Interviewer: The target is subunit F of a bacterial V-type ATP synthase: MARLIVITDPDTALGFRLAGVEATEVTDRGEAAERLIALLRAREAGIVIYNEEYLSAVPERNRTAMEESLTPIFFAIPVARAAPLGAPREEYLARLLRRAIGYQLKIKR

The starting design is a nanobody, numbered sequentially along its chain: QVQLVESGGGLVRTGGSLRLSCAASGSSFNLYRMKWYRQAPGLQREWIATIGRLAKNKYASSVEGRFTGSRENEETVYLYLNNLEPEDTAVYYCEVYDKLSKESYWGQGTQVTVSS

In silico complex, binder last:
């Protein structure tokens, strides 16, 4: 079973929890970067959704590895900008979550 | 699932500049890497640029220093073509790999023509 992990700010984490998805709150970018790198090295999660702002604390070599990784697949939650079609951030997050959950369900028996 | 549309091609003189764009539509939240290719008449399609979301852009030696890519958002990337030469005449294509579906998607291409 592909494991879905969400690491994000407190307000966004609350939104995921209300949708029934476990989420870890992180406010310190350095701590977030360490968690992302650990998940990259462990290669055990299926999907990791994380706050895009954490990338500023991730070294370039690790960013490259994250971009290429298939186990886990890293999905950034974009900062406050709406999608190009004007959709609210909440709608973008809902669609991202549906794709991630659909991926999890696809690999279940 | 992902539809890609290139645009911005056209006719320019040697030394001119163009901006190409590649816009994804549908369920295209996963533009982790987009690649630009080109195909001149009678030649094989050639990779020219990789536009990263997390990592730095990469360029083929034939265009490095003249072409610059940028990401507008999760669904659109640009390729700025500067100091164009007749040898740059080609159909330019974008390609994206969707890690969830494990499929590549291609646009239909945009024509760039550089006159002497």
């Amino acid at each position: 079973m592909a494991r879905l992990i969400v690491i994000t700010d407190p307000d966004t984490a609350l939104g995921f929890r209300l949708a029934g998805v476990e989420a870890t709150e992180v406010t310190d970018r350095g701590e977030a970067a360490e968690r992302l790198i650990a998940l990259l090295r462990a290669r055990e999660a299926g999907i990791v959704i994380y706050n895009e702002e954490y990338l500023s604390a991730v070294p370039e070599r690790n960013r490259t590895a994250m971009e290429e990784s298939l186990t886990p697949i890293f999905f950034a939650i974009p900062v406050a900008r709406a999608a190009p079609l004007g959709a609210p951030r909440e709608e973008y997050l809902a669609r991202l979550l549906r794709r991630a959950i659909g991926y999890q369900l696809k690999i279940k028996r | 699932q992902v539809q890609l549309v290139e645009s911005g091609g056209g006719l320019v003189r040697t030394g001119g500049s163009l901006r190409l764009s590649c816009a994804a539509s549908g369920s295209s939240f996963n533009l982790y890497r987009m690649k630009w290719y080109r195909q001149a008449p009678g030649l094989q399609r050639e990779w020219i640029a990789t536009i990263g979301r997390l990592a730095k852009n990469k360029y083929a030696s034939s265009v490095e220093g003249r072409f610059t890519g940028s990401r507008e958002n999760e669904e659109t990337v640009y390729l700025y073509l500067n100091n164009l030469e007749p040898e740059d005449t080609a159909v330019y294509y974008c390609e994206v790999y969707d890690k969830l579906s494990k499929e590549s998607y291609w646009g239909q291409g945009t024509q760039v023509t550089v006159s002497s």

How does it sit?

Designer: The structures and outcomes here are model predictions, plausible but untested by experiment. The binder's CDR1 lies against target F74, F75, Y92 and R95. CDR2 follows the helical stretch from target E60 to E67, while its R53 pairs with target E52. In CDR3, K99 hydrogen-bonds to the target backbone at M66, E67 and S69, and L100 rests against target F75, R99 and Y103.

Interviewer: The first trial changes F to W at position 29 and K to M at position 99. Does that disrupt association with the target?

Designer: No, predicted association is essentially unaffected, and the starting design stays the running best. W29 leaves target Y92 and R95, and M99 loses lysine's backbone hydrogen bonds. The pose shifts, bringing binder L31 against target F75 and L96, which may compensate.

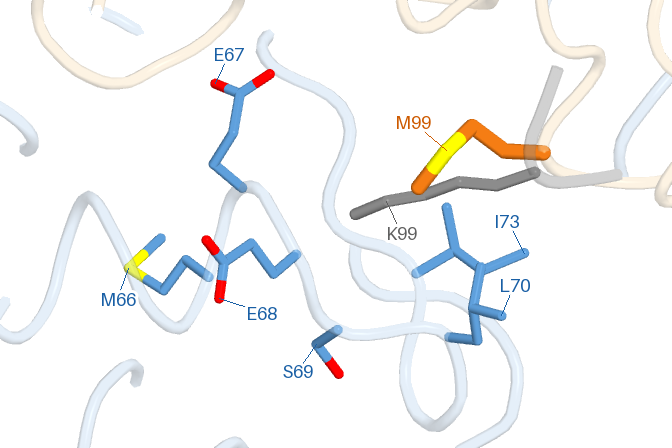
K to M at position 99, with the old side chain gray, the new one orange, and target residues including M66, E67 and S69 blue. Only one of the repeated predictions is pictured each time, with dashes for its possible hydrogen bonds; a bond that most other predictions lack is treated as absent in the text.

Interviewer: Would the variant with L to F at position 54 bind less well than the running best?

Designer: No, it is predicted to bind better, and becomes the running best. This CDR2 residue keeps its backbone bonds to target R63 and E67, while its side chain moves from M66 and E67 to L55 and A76, plausibly a better hydrophobic fit. Binder R33 also gains a salt bridge with target E67.

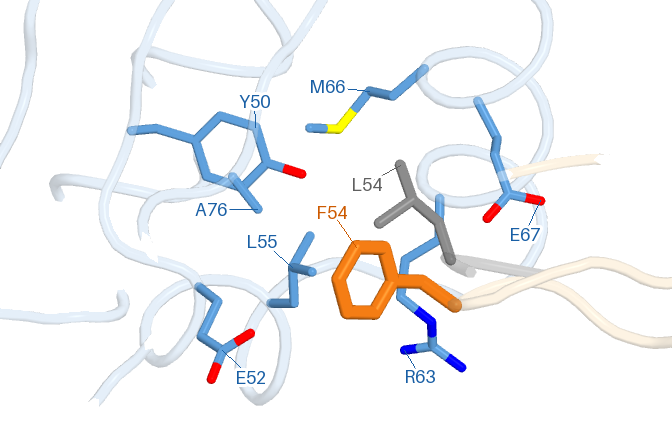
L to F at position 54, near target L55, M66 and A76.

Interviewer: How do A to K at position 55 and K to H at position 99 alter the interaction?

Designer: The predicted interaction is greatly diminished. Binder A55 sat against target T64 and binder K99 bonded to the target backbone, but the variant cannot be placed reliably, so neither mutation can be singled out.

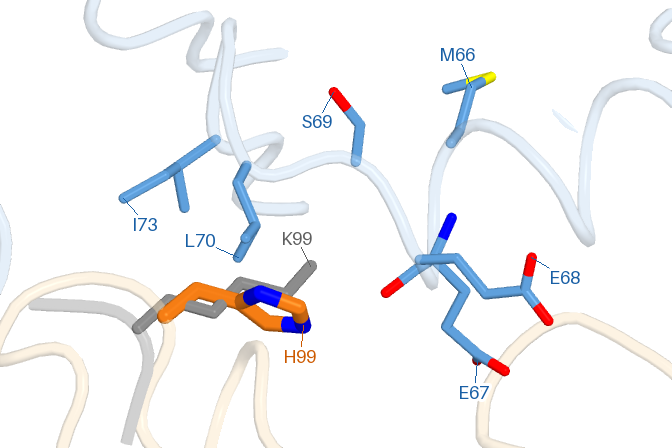
K to H at position 99, overlaid on the earlier pose beside target E67, S69 and L70.

Interviewer: Does F to V at position 54 disrupt association?

Designer: No, predicted association is about the same, and F54 stays. Valine gives up target A76 but still touches L55 and adds side-chain contact with R63 and E67, so a ring seems dispensable in this design.

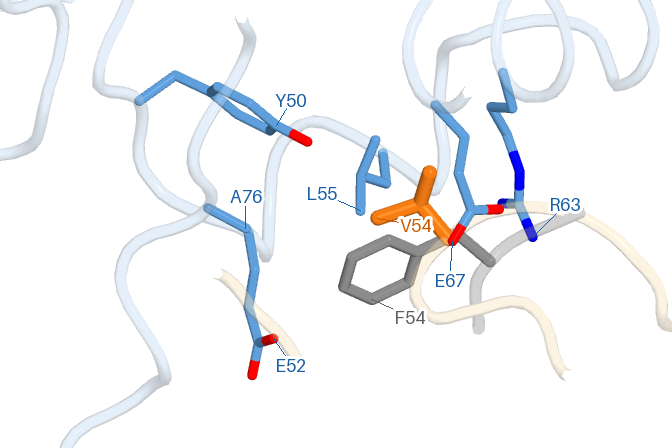
F to V at position 54, near target L55, R63 and A76.

Interviewer: With S to T at position 28 and K to R at position 102, would it bind less well?

Designer: No, it is expected to bind better, and both mutations carry forward. T28 makes no lasting contact. In CDR3, R102 hydrogen-bonds to target Y103, which lysine only grazed. That bond may help, though the mutations are not tested separately.

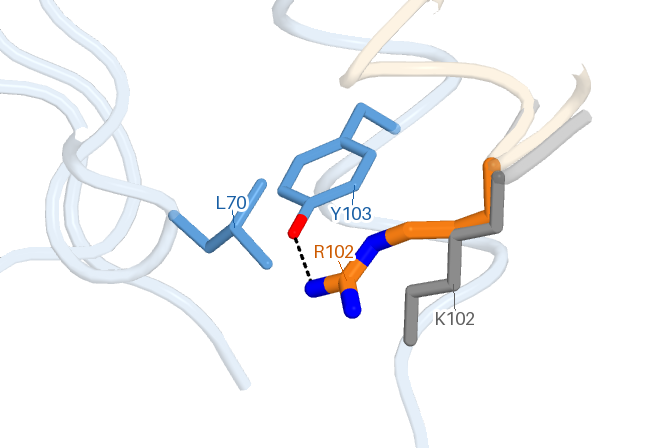
K to R at position 102, near target L70 and Y103.

Interviewer: How does K to M at position 99, alone, alter the interaction?

Designer: It is sharply diminished in the prediction. Methionine still touches target L70 and I73 but has no amino group to bond with the backbone at E67 and S69. Those bonds appear important here; the first trial, which tolerated their loss, had a shifted pose.

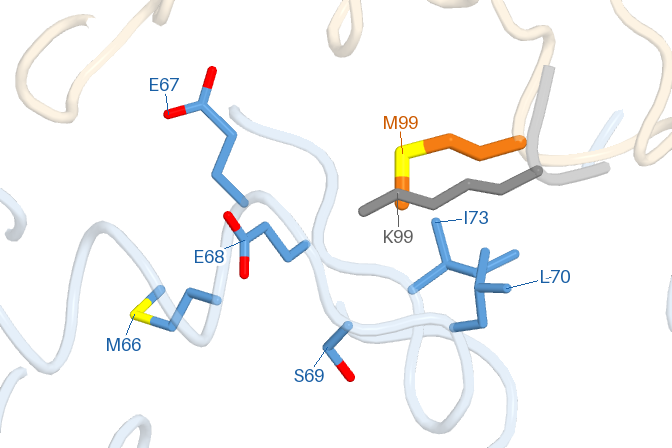
K to M at position 99, near target E67, S69, L70 and I73.

Interviewer: Do F to L at position 29 and F to L at position 54 disrupt association?

Designer: Yes, predicted association is weakened. L29 loses target F75 and L96, L54 loses target A76, and binder R33 loses its salt bridge to target E67. Either mutation could be responsible.

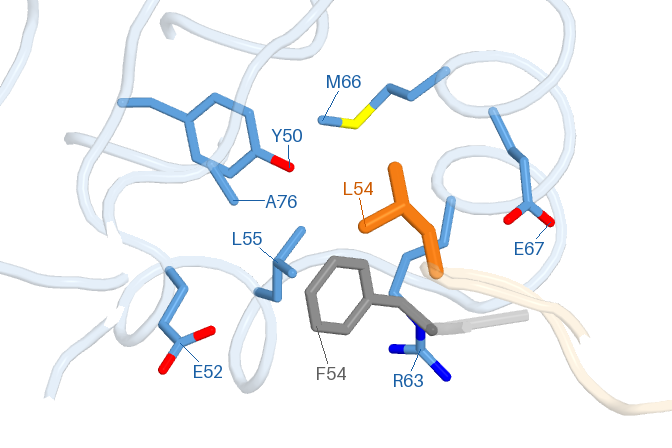
F to L at position 54, near target L55, M66 and A76.

Interviewer: Would T to N at position 28 with D to V at position 98 bind less well?

Designer: Yes, less well, the model predicts. N28 gains a backbone hydrogen bond with target R99, but uncharged V98 cannot keep aspartate's salt bridge to that arginine. Binder F29 also slips off target Y92 and L96, so the losses may outweigh the gain.

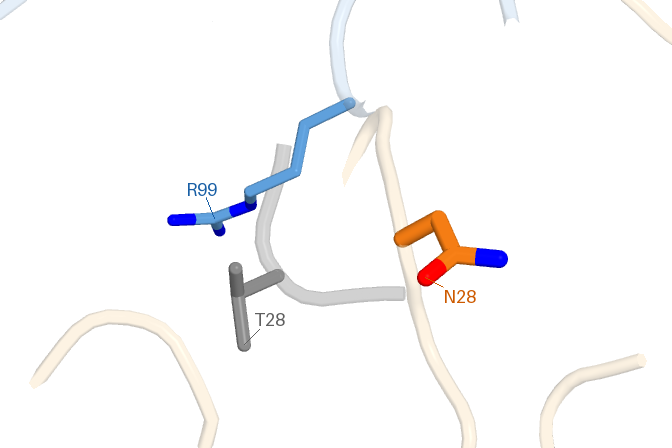
T to N at position 28, with the old binder overlaid on the new pose beside target R99.

Interviewer: What do N to G at position 30 and S to T at position 104 do to the interaction?

Designer: The predicted interaction is enhanced, making this the running best. G30 only brushes target F75, where asparagine made fuller contact, and neither residue at binder position 104 holds the target. The contacts don't explain the gain.

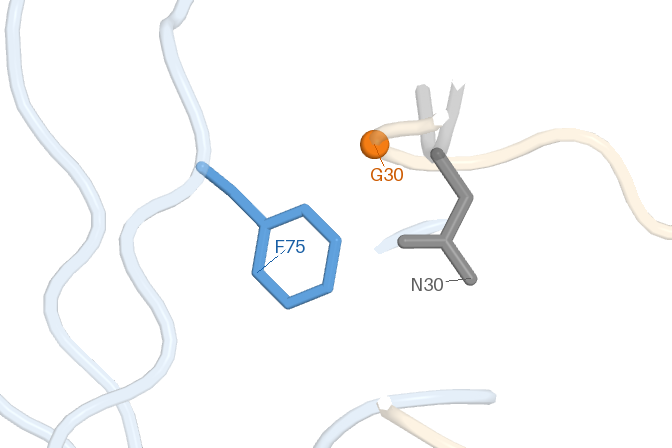
N to G at position 30, beside target F75.

Interviewer: Do F to L at position 29 and G to T at position 52 disrupt association?

Designer: Yes, severely, in the prediction. L29 loses target R99. T52 skims target E67 as glycine did, but binder Y32 and R33 both lose that glutamate. The disturbance around it may matter as much as the missing ring.

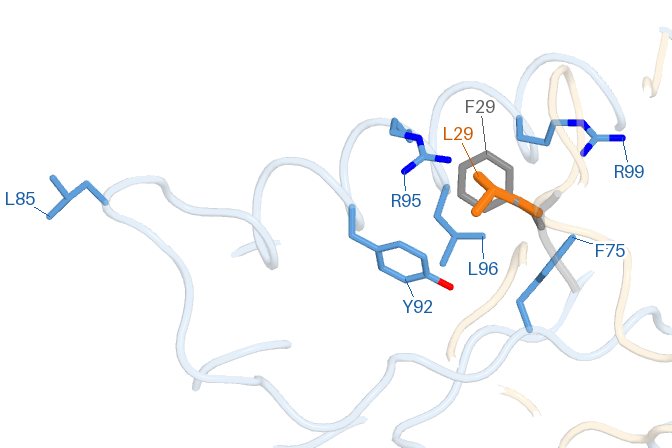
F to L at position 29, near target Y92, R95, L96 and R99.

Interviewer: Would F to D at position 54 with K to I at position 58 bind less well?

Designer: Yes, it is predicted to bind far less well. D54 loses target E52 and A76 and puts a negative charge near E67, while I58 gives up a salt bridge with target E68. Both changes plausibly suit this acidic patch poorly.

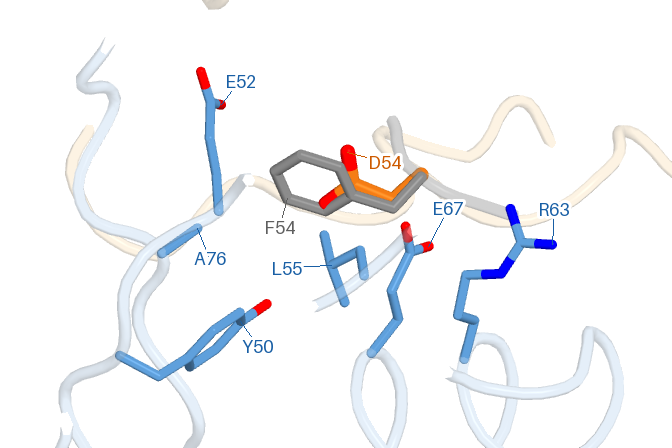
F to D at position 54, near target E52, L55 and E67.

Interviewer: How do Y to P at position 32 and Y to S at position 97 alter the interaction?

Designer: The modelled interaction is greatly diminished. Binder Y32 lay against target E67 and F75 and hydrogen-bonded to the backbone of A76, while binder Y97 touched target L70. The smaller replacements keep none of this, and proline may also distort CDR1.

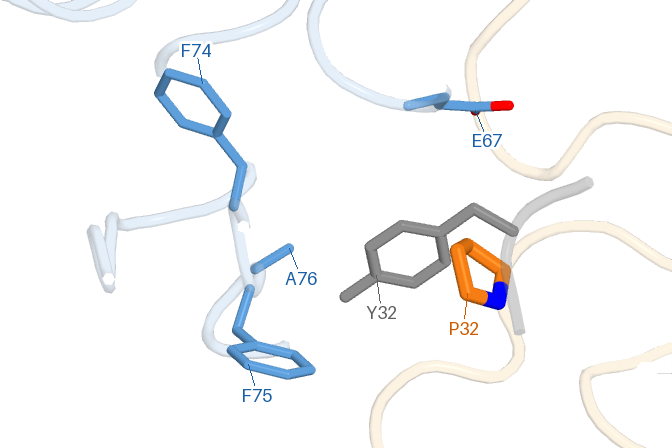
Y to P at position 32, near target E67, F75 and A76.

Interviewer: Do A to S at position 55 and Y to F at position 97 disrupt association?

Designer: Yes, predicted association is weakened. S55 adds a hydrogen bond to target E67 but loses R63, and F97 still touches target L70. The added bond is apparently not enough, though the cost could lie at either position.

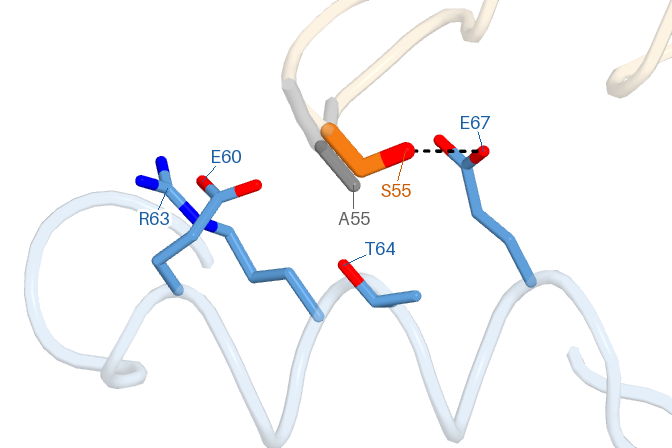
A to S at position 55, near target R63, T64 and E67.

Interviewer: Would F to L at position 54, alone, bind less well?

Designer: Yes, the prediction is for much weaker binding. Leucine leaves target E52, L55 and A76 for M66 and E67, and binder R33 loses its E67 salt bridge. Since valine was tolerated earlier, placement probably matters more than size.

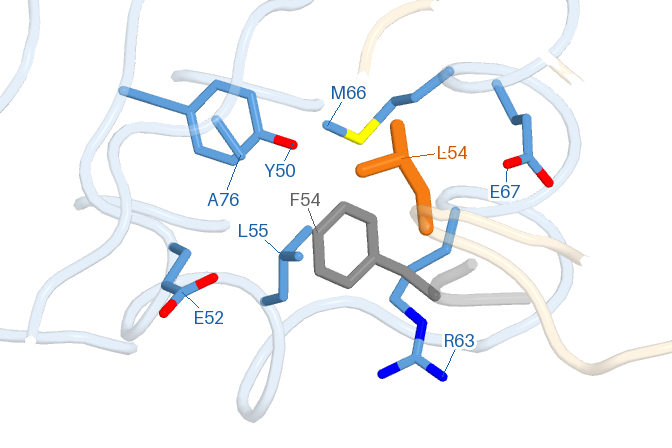
F to L at position 54, near target E52, L55, M66 and A76.

Interviewer: How do Y to N at position 32 and D to E at position 98 alter the interaction?

Designer: It is diminished in the model. The longer E98 forms a salt bridge with target R99, which aspartate only grazes in the running best. But N32 loses target F75 and the bond to A76, probably the larger effect.

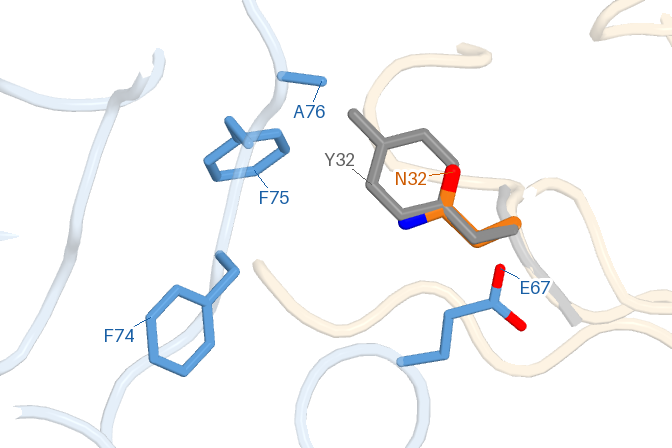
Y to N at position 32, near target E67, F75 and A76.

Interviewer: Does R to G at position 33 disrupt association?

Designer: Yes, predicted association is badly disrupted. This CDR1 arginine forms salt bridges with target E67 and E68. Glycine has no side chain to pair with either, which likely explains the drop.

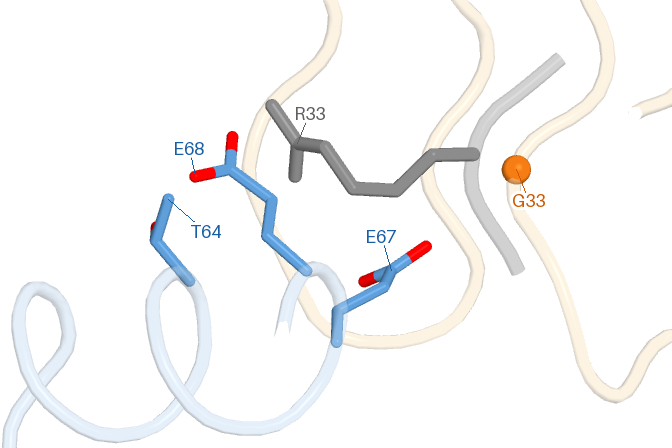
R to G at position 33, near target T64, E67 and E68.

Interviewer: Would S to T at position 27 with A to P at position 55 bind less well?

Designer: Yes, far less well, by prediction. T27 loses serine's hydrogen bond to target R99, P55 loses target R63, T64 and E67, and the pose shifts. Proline lacks a backbone NH, which might explain the lost bond to E67, but its share of the damage is unclear.

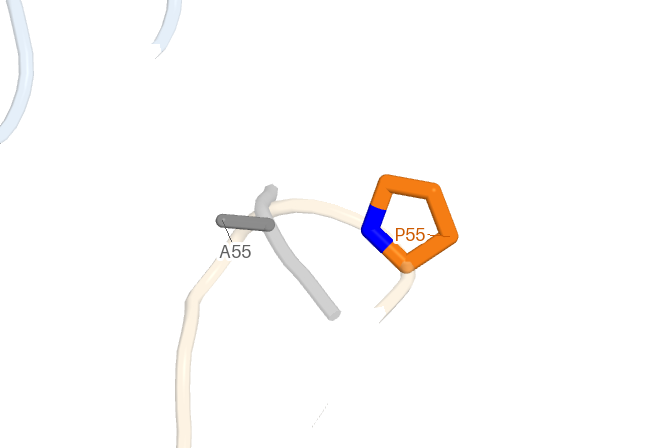
A to P at position 55, with the old binder overlaid on the new pose and no target residue near enough to draw.

Interviewer: How does F to S at position 29 alter the interaction?

Designer: The predicted interaction is greatly diminished. Phenylalanine lay against target Y92, R95, L96 and R99, whereas serine merely brushes F75 and R99. It seems too small and polar to cover that helix face.

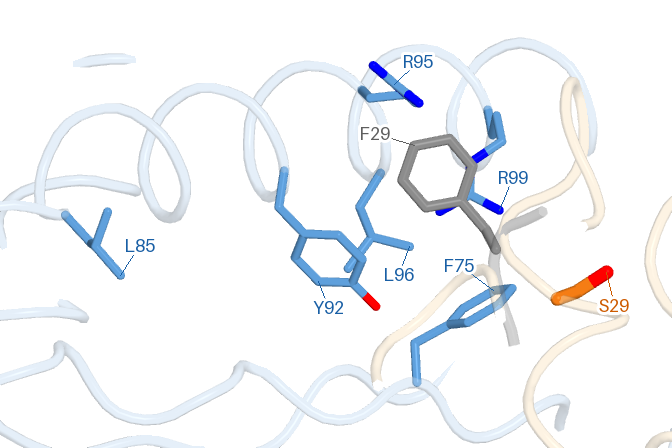
F to S at position 29, near target Y92, R95, L96 and R99.

Interviewer: Does A to N at position 55 disrupt association?

Designer: Yes, strongly, the model predicts. N55 hydrogen-bonds to target T64 and E67 but loses R63, and binder Y32 loses target F75 and A76. A larger side chain here may unsettle neighboring contacts.

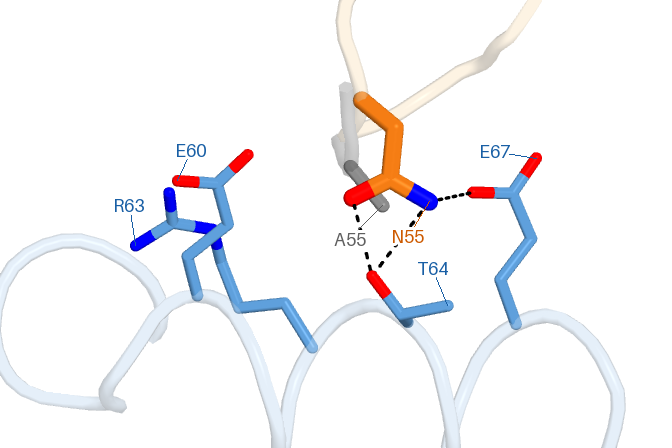
A to N at position 55, near target R63, T64 and E67.

Interviewer: Which design comes out best overall?

Designer: The one from the ninth trial, carrying T28, G30, F54, R102 and T104. It has a confidently modelled interface and is predicted to bind far better than the start.

Its sequence is: QVQLVESGGGLVRTGGSLRLSCAASGSTFGLYRMKWYRQAPGLQREWIATIGRFAKNKYASSVEGRFTGSRENEETVYLYLNNLEPEDTAVYYCEVYDKLSRETYWGQGTQVTVSS

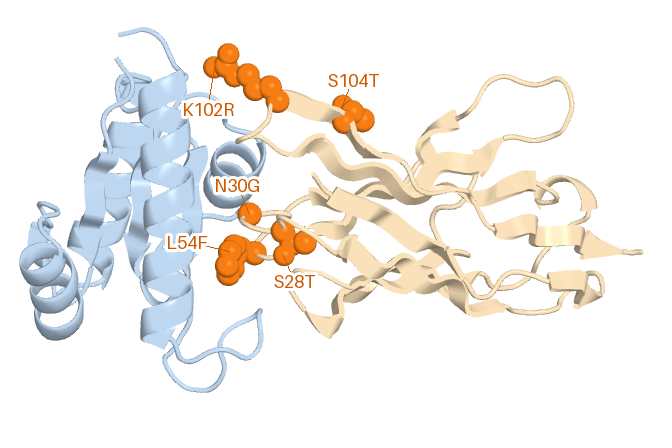
The final complex, with the target pale blue, the binder pale orange, and side chains that differ from the start as orange spheres.

Interviewer: What does this target want from a binder?

Designer: The predictions favor positive charges facing its acidic residues, above all binder R33 at target E67 and E68, alongside binder R53 and K58. In the final pose they favor lysine at binder position 99, bonding to the target backbone, with binder L100 and R102 beside target Y103.

They also favor aromatic cover, with binder F29 on the helix from target Y92 to R99 and binder Y32 at target F75 and A76. Binder position 54 suits a hydrophobic side chain reaching target L55: phenylalanine, or possibly valine, but not leucine. Position 55 does best as a small alanine.

They discourage shrinking the binder's aromatics at 29 and 32, removing its charges at 33 and 99, and putting acid near target E67, though some of that evidence comes from paired mutations. An extra hydrogen bond or salt bridge is no promise of better predicted binding when existing contacts are lost to make it.